# Shaping a minibinder against a Morganellaceae lysozyme inhibitor

The binder covered a stretch of β-sheet and a neighbouring loop on a lysozyme inhibitor from Morganellaceae. The strands presented tyrosines, amides and charged side chains, many of them acidic, while the loop offered small residues and a leucine.

Target sequence: MRFLNELKEIIFITLISSNTFASNQMFFHCTTKDGVISVYSIDDELMLTMKKNDSIVINYSSSLSKNSNFKYSYYSRFNTEYYRVTYSSGDANYSLYKNIEGENNDGGLQVTHLTNNKEYQYECIKTQTDKLDDLLNILECDKGSALGCID

Starting minibinder, 65 residues: MNPEQREAVAAAPGLRQRLRSPKRTVSREEPKKALPRFKRALRRLKEPAYALELRRAIREIERRL

Folding the sequences together gives this model.
């Protein structure tokens, strides 16, 4: 009787741990003047998309866990916090940013083309979902970034 | 990198992003105060990627002053 109850508790704990595995989740969703930015997971892959006028104009994916092309960086001091989640495609960097400065919270996507250093900035007008904190616990840090890593 | 350099390098992209935003109004005092701070941090900065971020921010500020 007690052995079966302990077995049930072990199974329950294992199932709870399994519930923390990658499931479909929206991490970031915002509207800009030029389209909608979404960052979400499907089956252990992290997706970055931008949709403009029903067309997908940015569409990248990489592993959510190991050997990801997504890396984070994070800086916090006094009343400021800077979040970055960057996808590196080889030709361009796609940096999702969130800048918290006092009560102000700015977010968006910055695209830097590495061949000509042209930059495009897509600033969020309305942010429907912001769970970038959760990605800092999953992604690897960009150790080359000036913002740094969580210790 | 000393703490002053790290703080400047961390703040530079955000200020640059706000300066480039069509919907954000940045006070004139903030970039005026930031410019000498970023220039000091750029001195003897050995990391090329960090120096690039500071130079980009400095250029954006100087275009507007």
């Amino acid at each position: 009787m007690r052995f079966l109850n302990e077995l049930k508790e072990i199974i329950f704990i294992t199932l709870i741990s399994s519930n923390t595995f990658a499931s479909n989740q929206m991490f970031f969703h915002c509207t800009t003047k030029d389209g909608v930015i979404s960052v979400y997971s499907i089956d252990d892959e992290l997706m970055l998309t931008m949709k403009k006028n029903d067309s997908i104009v940015i569409n990248y994916s990489s592993s959510l866990s190991k050997n990801s092309n997504f890396k984070y960086s994070y800086y916090s001091r006094f009343n400021t916090e800077y979040y970055r989640v960057t996808y590196s495609s080889g030709d361009a960097n796609y940096s999702l940013y969130k800048n918290i400065e006092g009560e102000n919270n700015d977010g968006g996507l910055q695209v830097t083309h590495l061949t000509n250093n042209k930059e495009y900035q897509y600033e969020c007008i309305k942010t429907q979902t912001d769970k970038l904190d959760d990605l800092l616990n999953i992604l690897e840090c960009d150790k080359g970034s000036a913002l740094g890593c969580i210790d | 990198m000393n703490p002053e350099q790290r703080e400047a390098v961390a703040a530079a992209p955000g200020l640059r992003q706000r300066l480039r935003s069509p919907k954000r109004t940045v006070s004139r005092e903030e970039p005026k105060k930031a410019l000498p701070r970023f220039k000091r941090a750029l001195r003897r900065l050995k990391e090329p990627a960090y120096a690039l971020e500071l130079r980009r921010a400095i250029r954006e500020i100087e275009r507007r002053l």

All structures and binding effects described here came from computation rather than experiment. Each mutant was made from, and compared with, the best design up to that point, called the baseline.

## The polar face of the sheet

The change Q17F replaced a glutamine in the binder's first helix that lay against target Y97 and Q121 and hydrogen-bonded to N99, Q110 and, through the backbone, Q121. Predicted binding was weaker, and the baseline stayed. The mutant could not be placed reliably on the target. Phenylalanine cannot make the amide's hydrogen bonds, which may have mattered in this sequence background.

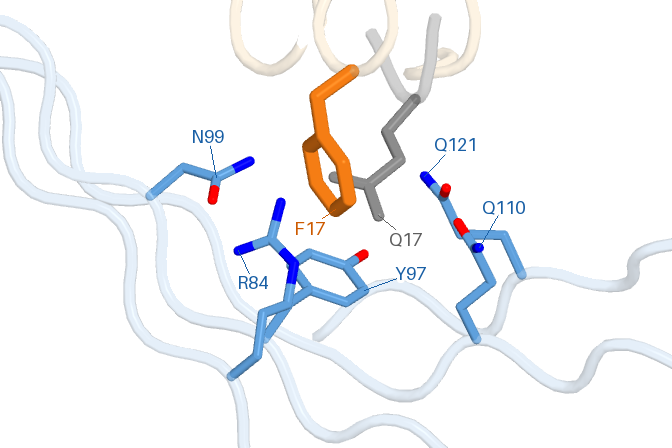
Q17F near target Y97, N99, Q110 and Q121, with the old side chain gray, the new one orange and target residues blue. Each close-up shows one of several predicted models, with close polar atoms joined by dashes; the description keeps to bonds found in a majority of the models.

In the loop after that helix, R24K altered an arginine that formed a salt bridge with target D106. The mutant was predicted to bind about as well and was not kept. Lysine paired with both D106 and E123, while binder K23 lost its contacts with target E123 and C124, so gains and losses may have cancelled.

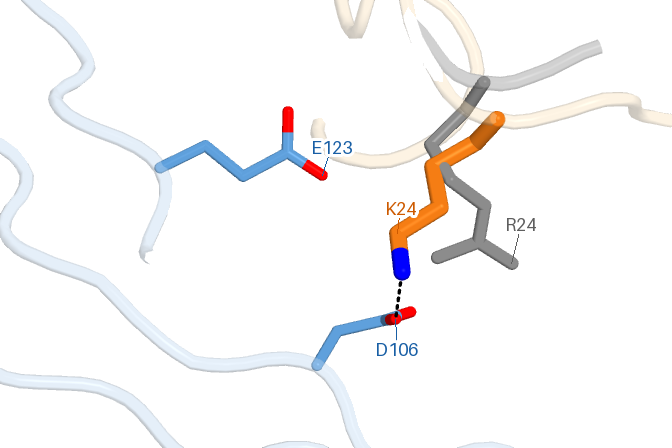
R24K beside target D106 and E123.

R20Y put an aromatic ring in place of a helix 1 arginine paired with target E119. This was predicted to impair binding, and arginine stayed. No dependable bound arrangement emerged, but removing a positive charge opposite the glutamate was a plausible cause.

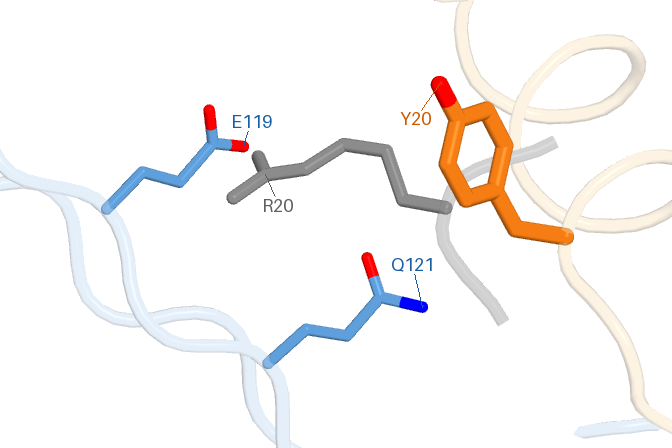
R20Y with target E119 and Q121.

Binder R56 reached the same glutamate from helix 3, and R56K exchanged it for lysine. The modelled interface improved, making this mutant the baseline. The salt bridge persisted, and binder Y50 gained a hydrogen bond to the backbone of target G144. The smaller cation may have let helix 3 settle more comfortably.

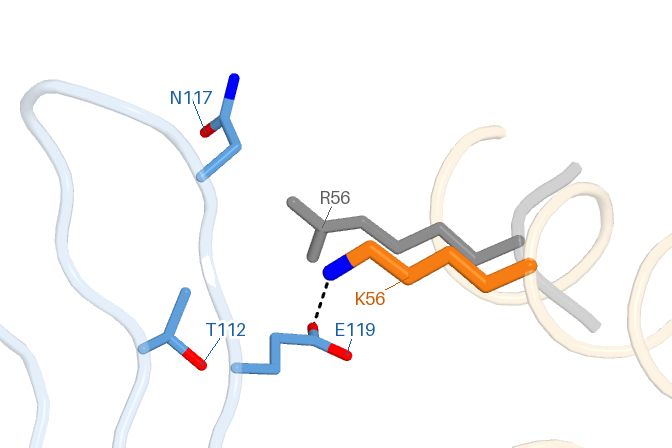
R56K among target T112, N117 and E119.

## The target loop around A146

P13I replaced a helix 1 proline that only grazed target R84. Predicted binding was stronger, and the change was carried forward. Isoleucine rested against target L147, and binder K23 and R24 gained salt bridges to target E123 and E101, although binder Q17 lost two hydrogen bonds. The nonpolar contact probably helped, as might restoring the backbone NH that proline lacks.

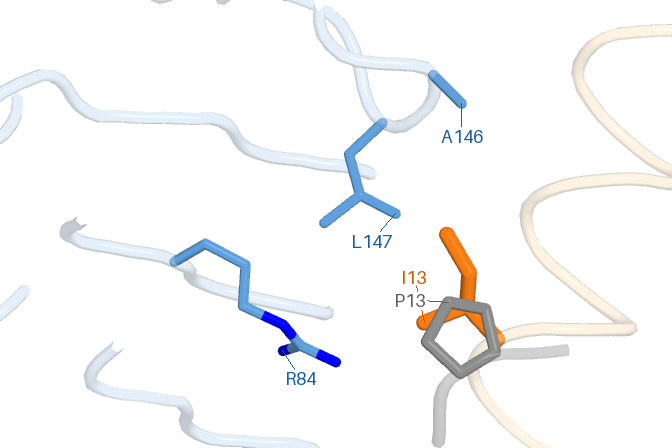
P13I near target R84, A146 and L147.

Y50G removed a helix 3 tyrosine that covered target G144, S145 and A146 and hydrogen-bonded to the G144 backbone. The mutant was predicted to bind far better and became the baseline. Glycine itself hardly reached A146, but binder A49 now packed there, and binder A10 and Q17 regained contacts with target Y82 and N99. Despite its own contacts, the bulky ring may have prevented a closer fit.

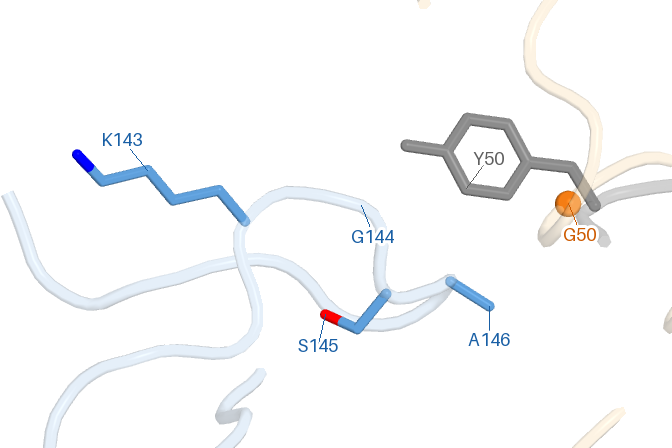
Y50G against target K143, G144, S145 and A146.

## The acidic residues and the loop's edge

R20K shortened the binder side chain that bridged to target E119 and leaned on Q121. Predicted binding was essentially unchanged, as was the baseline. Lysine kept the salt bridge and hydrogen-bonded to Q121. Together with the tyrosine result, this suggested that charge mattered more here than which residue carried it.

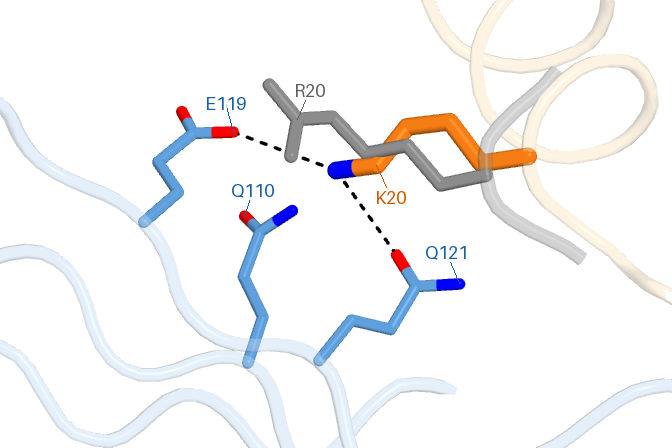
R20K with target Q110, E119 and Q121.

Binder R24 by now paired with target E101 and D106 and lay against N104; R24V substituted a short, branched hydrocarbon. The modelled interface deteriorated sharply, and the change was dropped. Valine made only a glancing contact with D106, and both salt bridges disappeared. Since lysine had been tolerated, the position seemed to need length and positive charge.

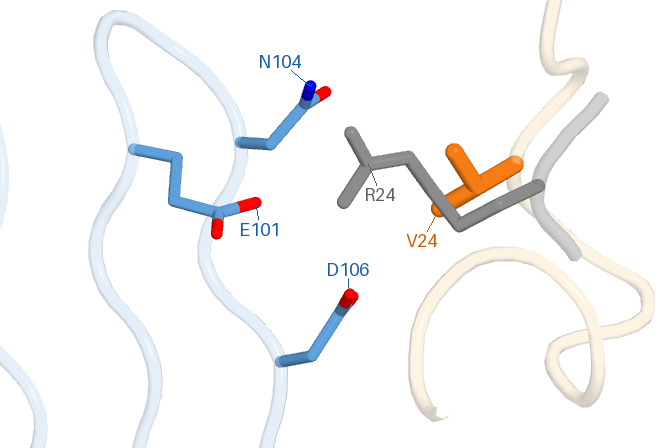
R24V facing target E101, N104 and D106.

A49H enlarged the helix 3 alanine that sat on target S145 and A146. This mutant was predicted to bind worse and was set aside. Histidine instead contacted G144 and hydrogen-bonded to its backbone, while binder V9 lost touch with A146. The ring may have disturbed the close fit against the loop.

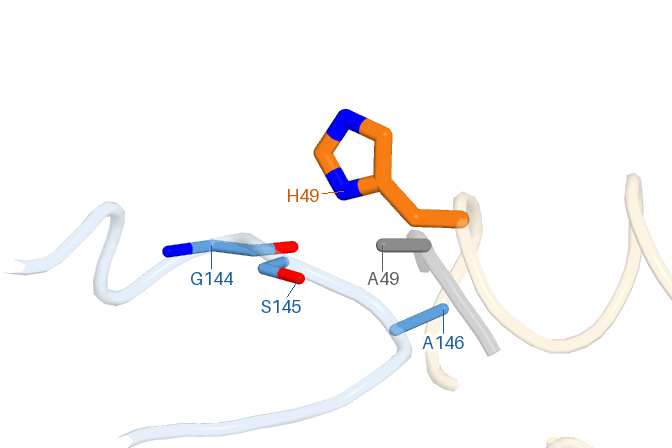
A49H beside target G144, S145 and A146.

R16M replaced another helix 1 arginine paired with target E119. Predicted binding was much weaker, so arginine remained. Methionine scarcely met Q110 or E119, and binder I13 and A49 lost their packing on target L147 and A146, despite new contacts from binder M1 and Q17. The cost could have come from this wider rearrangement and could not be assigned to charge alone.

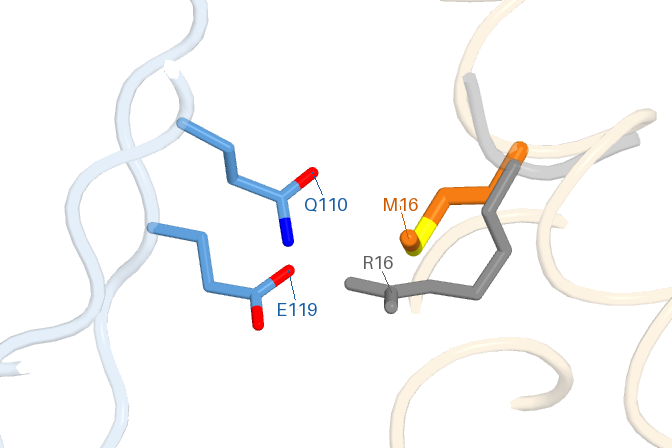
R16M near target Q110 and E119.

In the binder's loop, K23R changed a lysine that hydrogen-bonded to the backbone of target C124. The modelled interface held level, and lysine was retained. Arginine lay against E123 and I125 and formed a salt bridge with E123, apparently an even trade for the backbone bond.

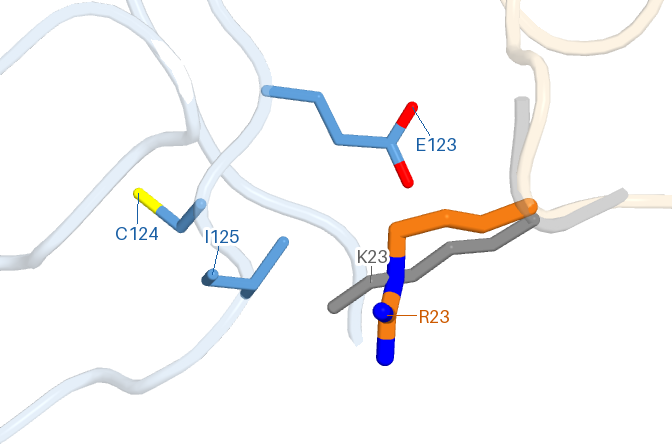
K23R with target E123, C124 and I125.

## Helix 1 across the sheet, and the flanking contacts

One mutant combined A11D, Q17F and L45V. Binder A11, in helix 1, and L45, in a loop, had no stable target contacts; Q17 touched target Y97 and hydrogen-bonded to N99, D106 and, through the backbone, Q121. The combination was predicted to improve binding, and all three changes entered the baseline.

D11 formed a salt bridge with target R77, F17 lay across Y97, Q110 and Q121, and V45 still made no lasting contact. The new charge pair and the aromatic packing could both have contributed, but no single change could be credited. Q17F alone had fared worse in the starting design, so its effect may have depended on its companions or on earlier changes.

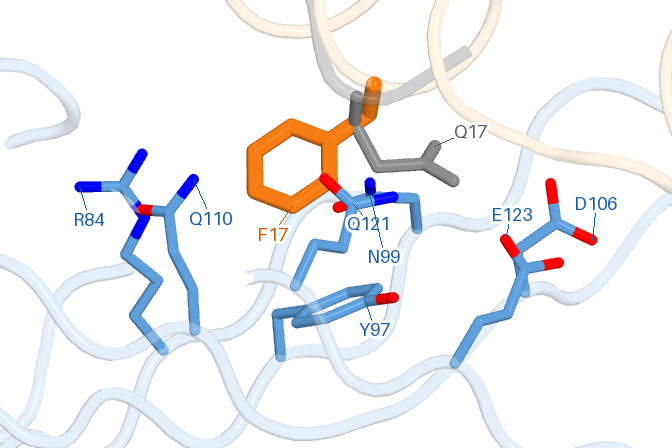
Q17F amid target residues including Y97, N99, D106, Q110 and Q121.

R20K was tried again on this baseline, where the binder's arginine still paired with target E119. It made no appreciable difference to predicted binding and was not adopted. Lysine preserved the salt bridge and touched Q121, again suggesting that either cation served.

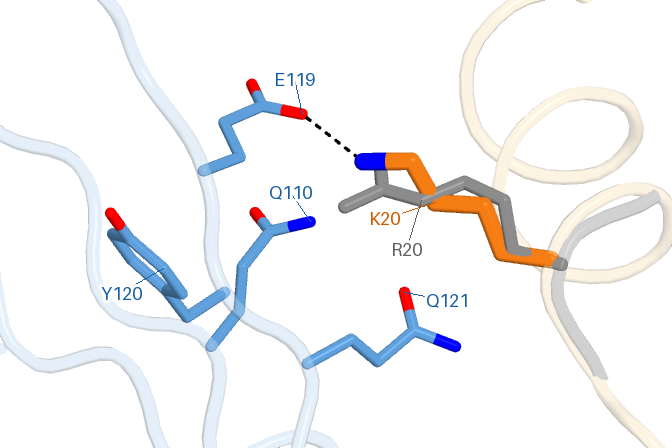
R20K alongside target Q110, E119, Y120 and Q121.

A49S added a hydroxyl to the binder alanine resting on target S145 and A146. Predicted binding stayed about the same, and alanine was kept. Serine packed against A146 and hydrogen-bonded to the backbones of G144 and A146. It was probably small enough to fit, with its new bonds merely repaying the cost of shedding water.

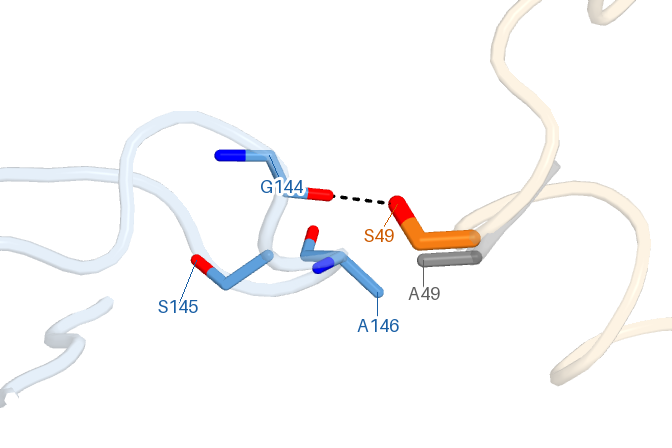
A49S next to target G144, S145 and A146.

R16Q put a neutral amide in place of the binder arginine bridging to target E119. The modelled interface neither improved nor deteriorated appreciably, leaving the baseline in place. Glutamine only brushed E119, so the salt bridge appeared dispensable in this background. Unlike methionine, it left the packing on the target loop intact, although the baselines differed and the contacts did not explain why the two behaved so differently.

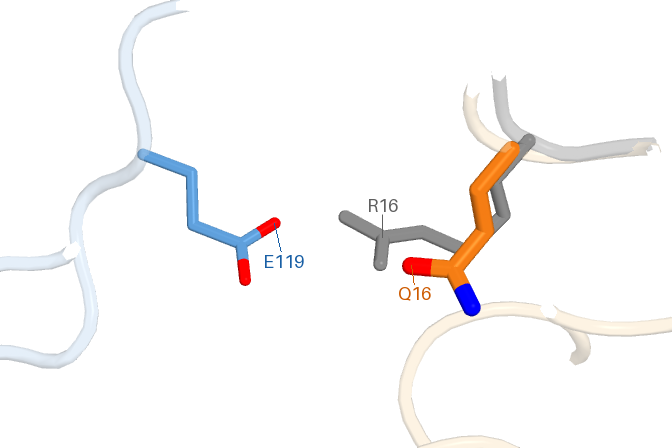
R16Q opposite target E119.

S21R lengthened a serine in the binder's loop that hydrogen-bonded to target E123. The mutant was predicted to bind worse, and serine stayed. Arginine touched E123 and formed a salt bridge with D106, but binder K23 lost its hold on E123 and C124. The larger cation probably displaced its neighbour.

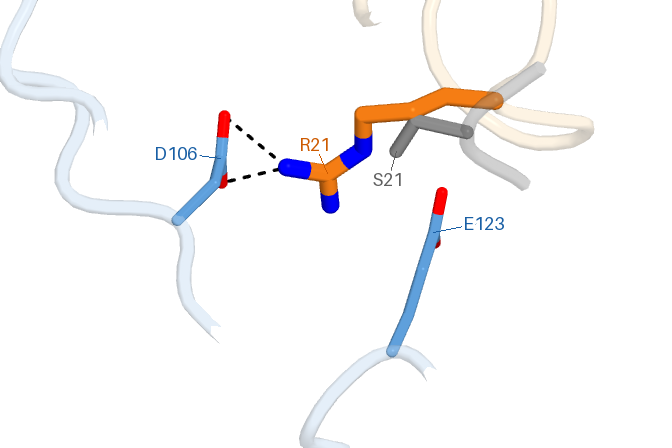
S21R with target D106 and E123.

## The whole interface

The best design carried A11D, P13I, Q17F, L45V, Y50G and R56K, and was predicted to bind far better than the start, with a confidently modelled interface.

Final sequence: MNPEQREAVADAIGLRFRLRSPKRTVSREEPKKALPRFKRALRRVKEPAGALELRKAIREIERRL

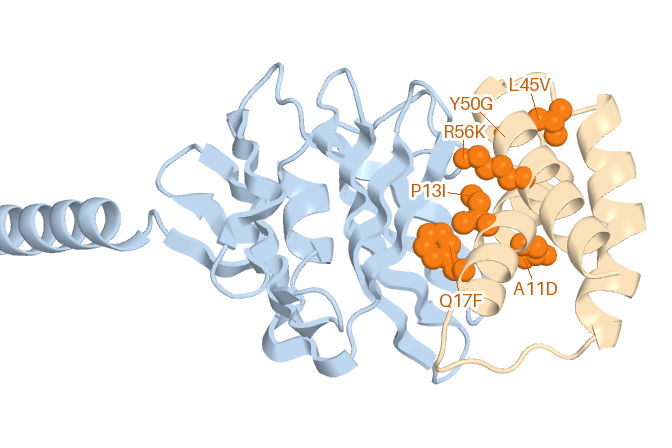
The final complex, with the target pale blue, the binder pale orange and side chains that differ from the start as orange spheres.

Along the target's acidic strands, the predictions favored long, positive binder side chains: at 24 facing E101 and D106, at 23 beside E123, and at 20 and 56 facing E119. Lysine and arginine served about equally, except at 56, where lysine did better. Position 16 accommodated arginine or glutamine.

Against the target loop, they favored nonpolar isoleucine at binder position 13, alanine or serine at 49, and glycine over tyrosine at 50. Aspartate at 11 opposite target R77 and phenylalanine at 17 over target Y97 were supported only as part of a combined change.

The predictions argued against valine at 24, methionine at 16 and tyrosine at 20. They also disfavored bulky residues at 21 and 49, where new contacts came at the expense of those made by other binder residues.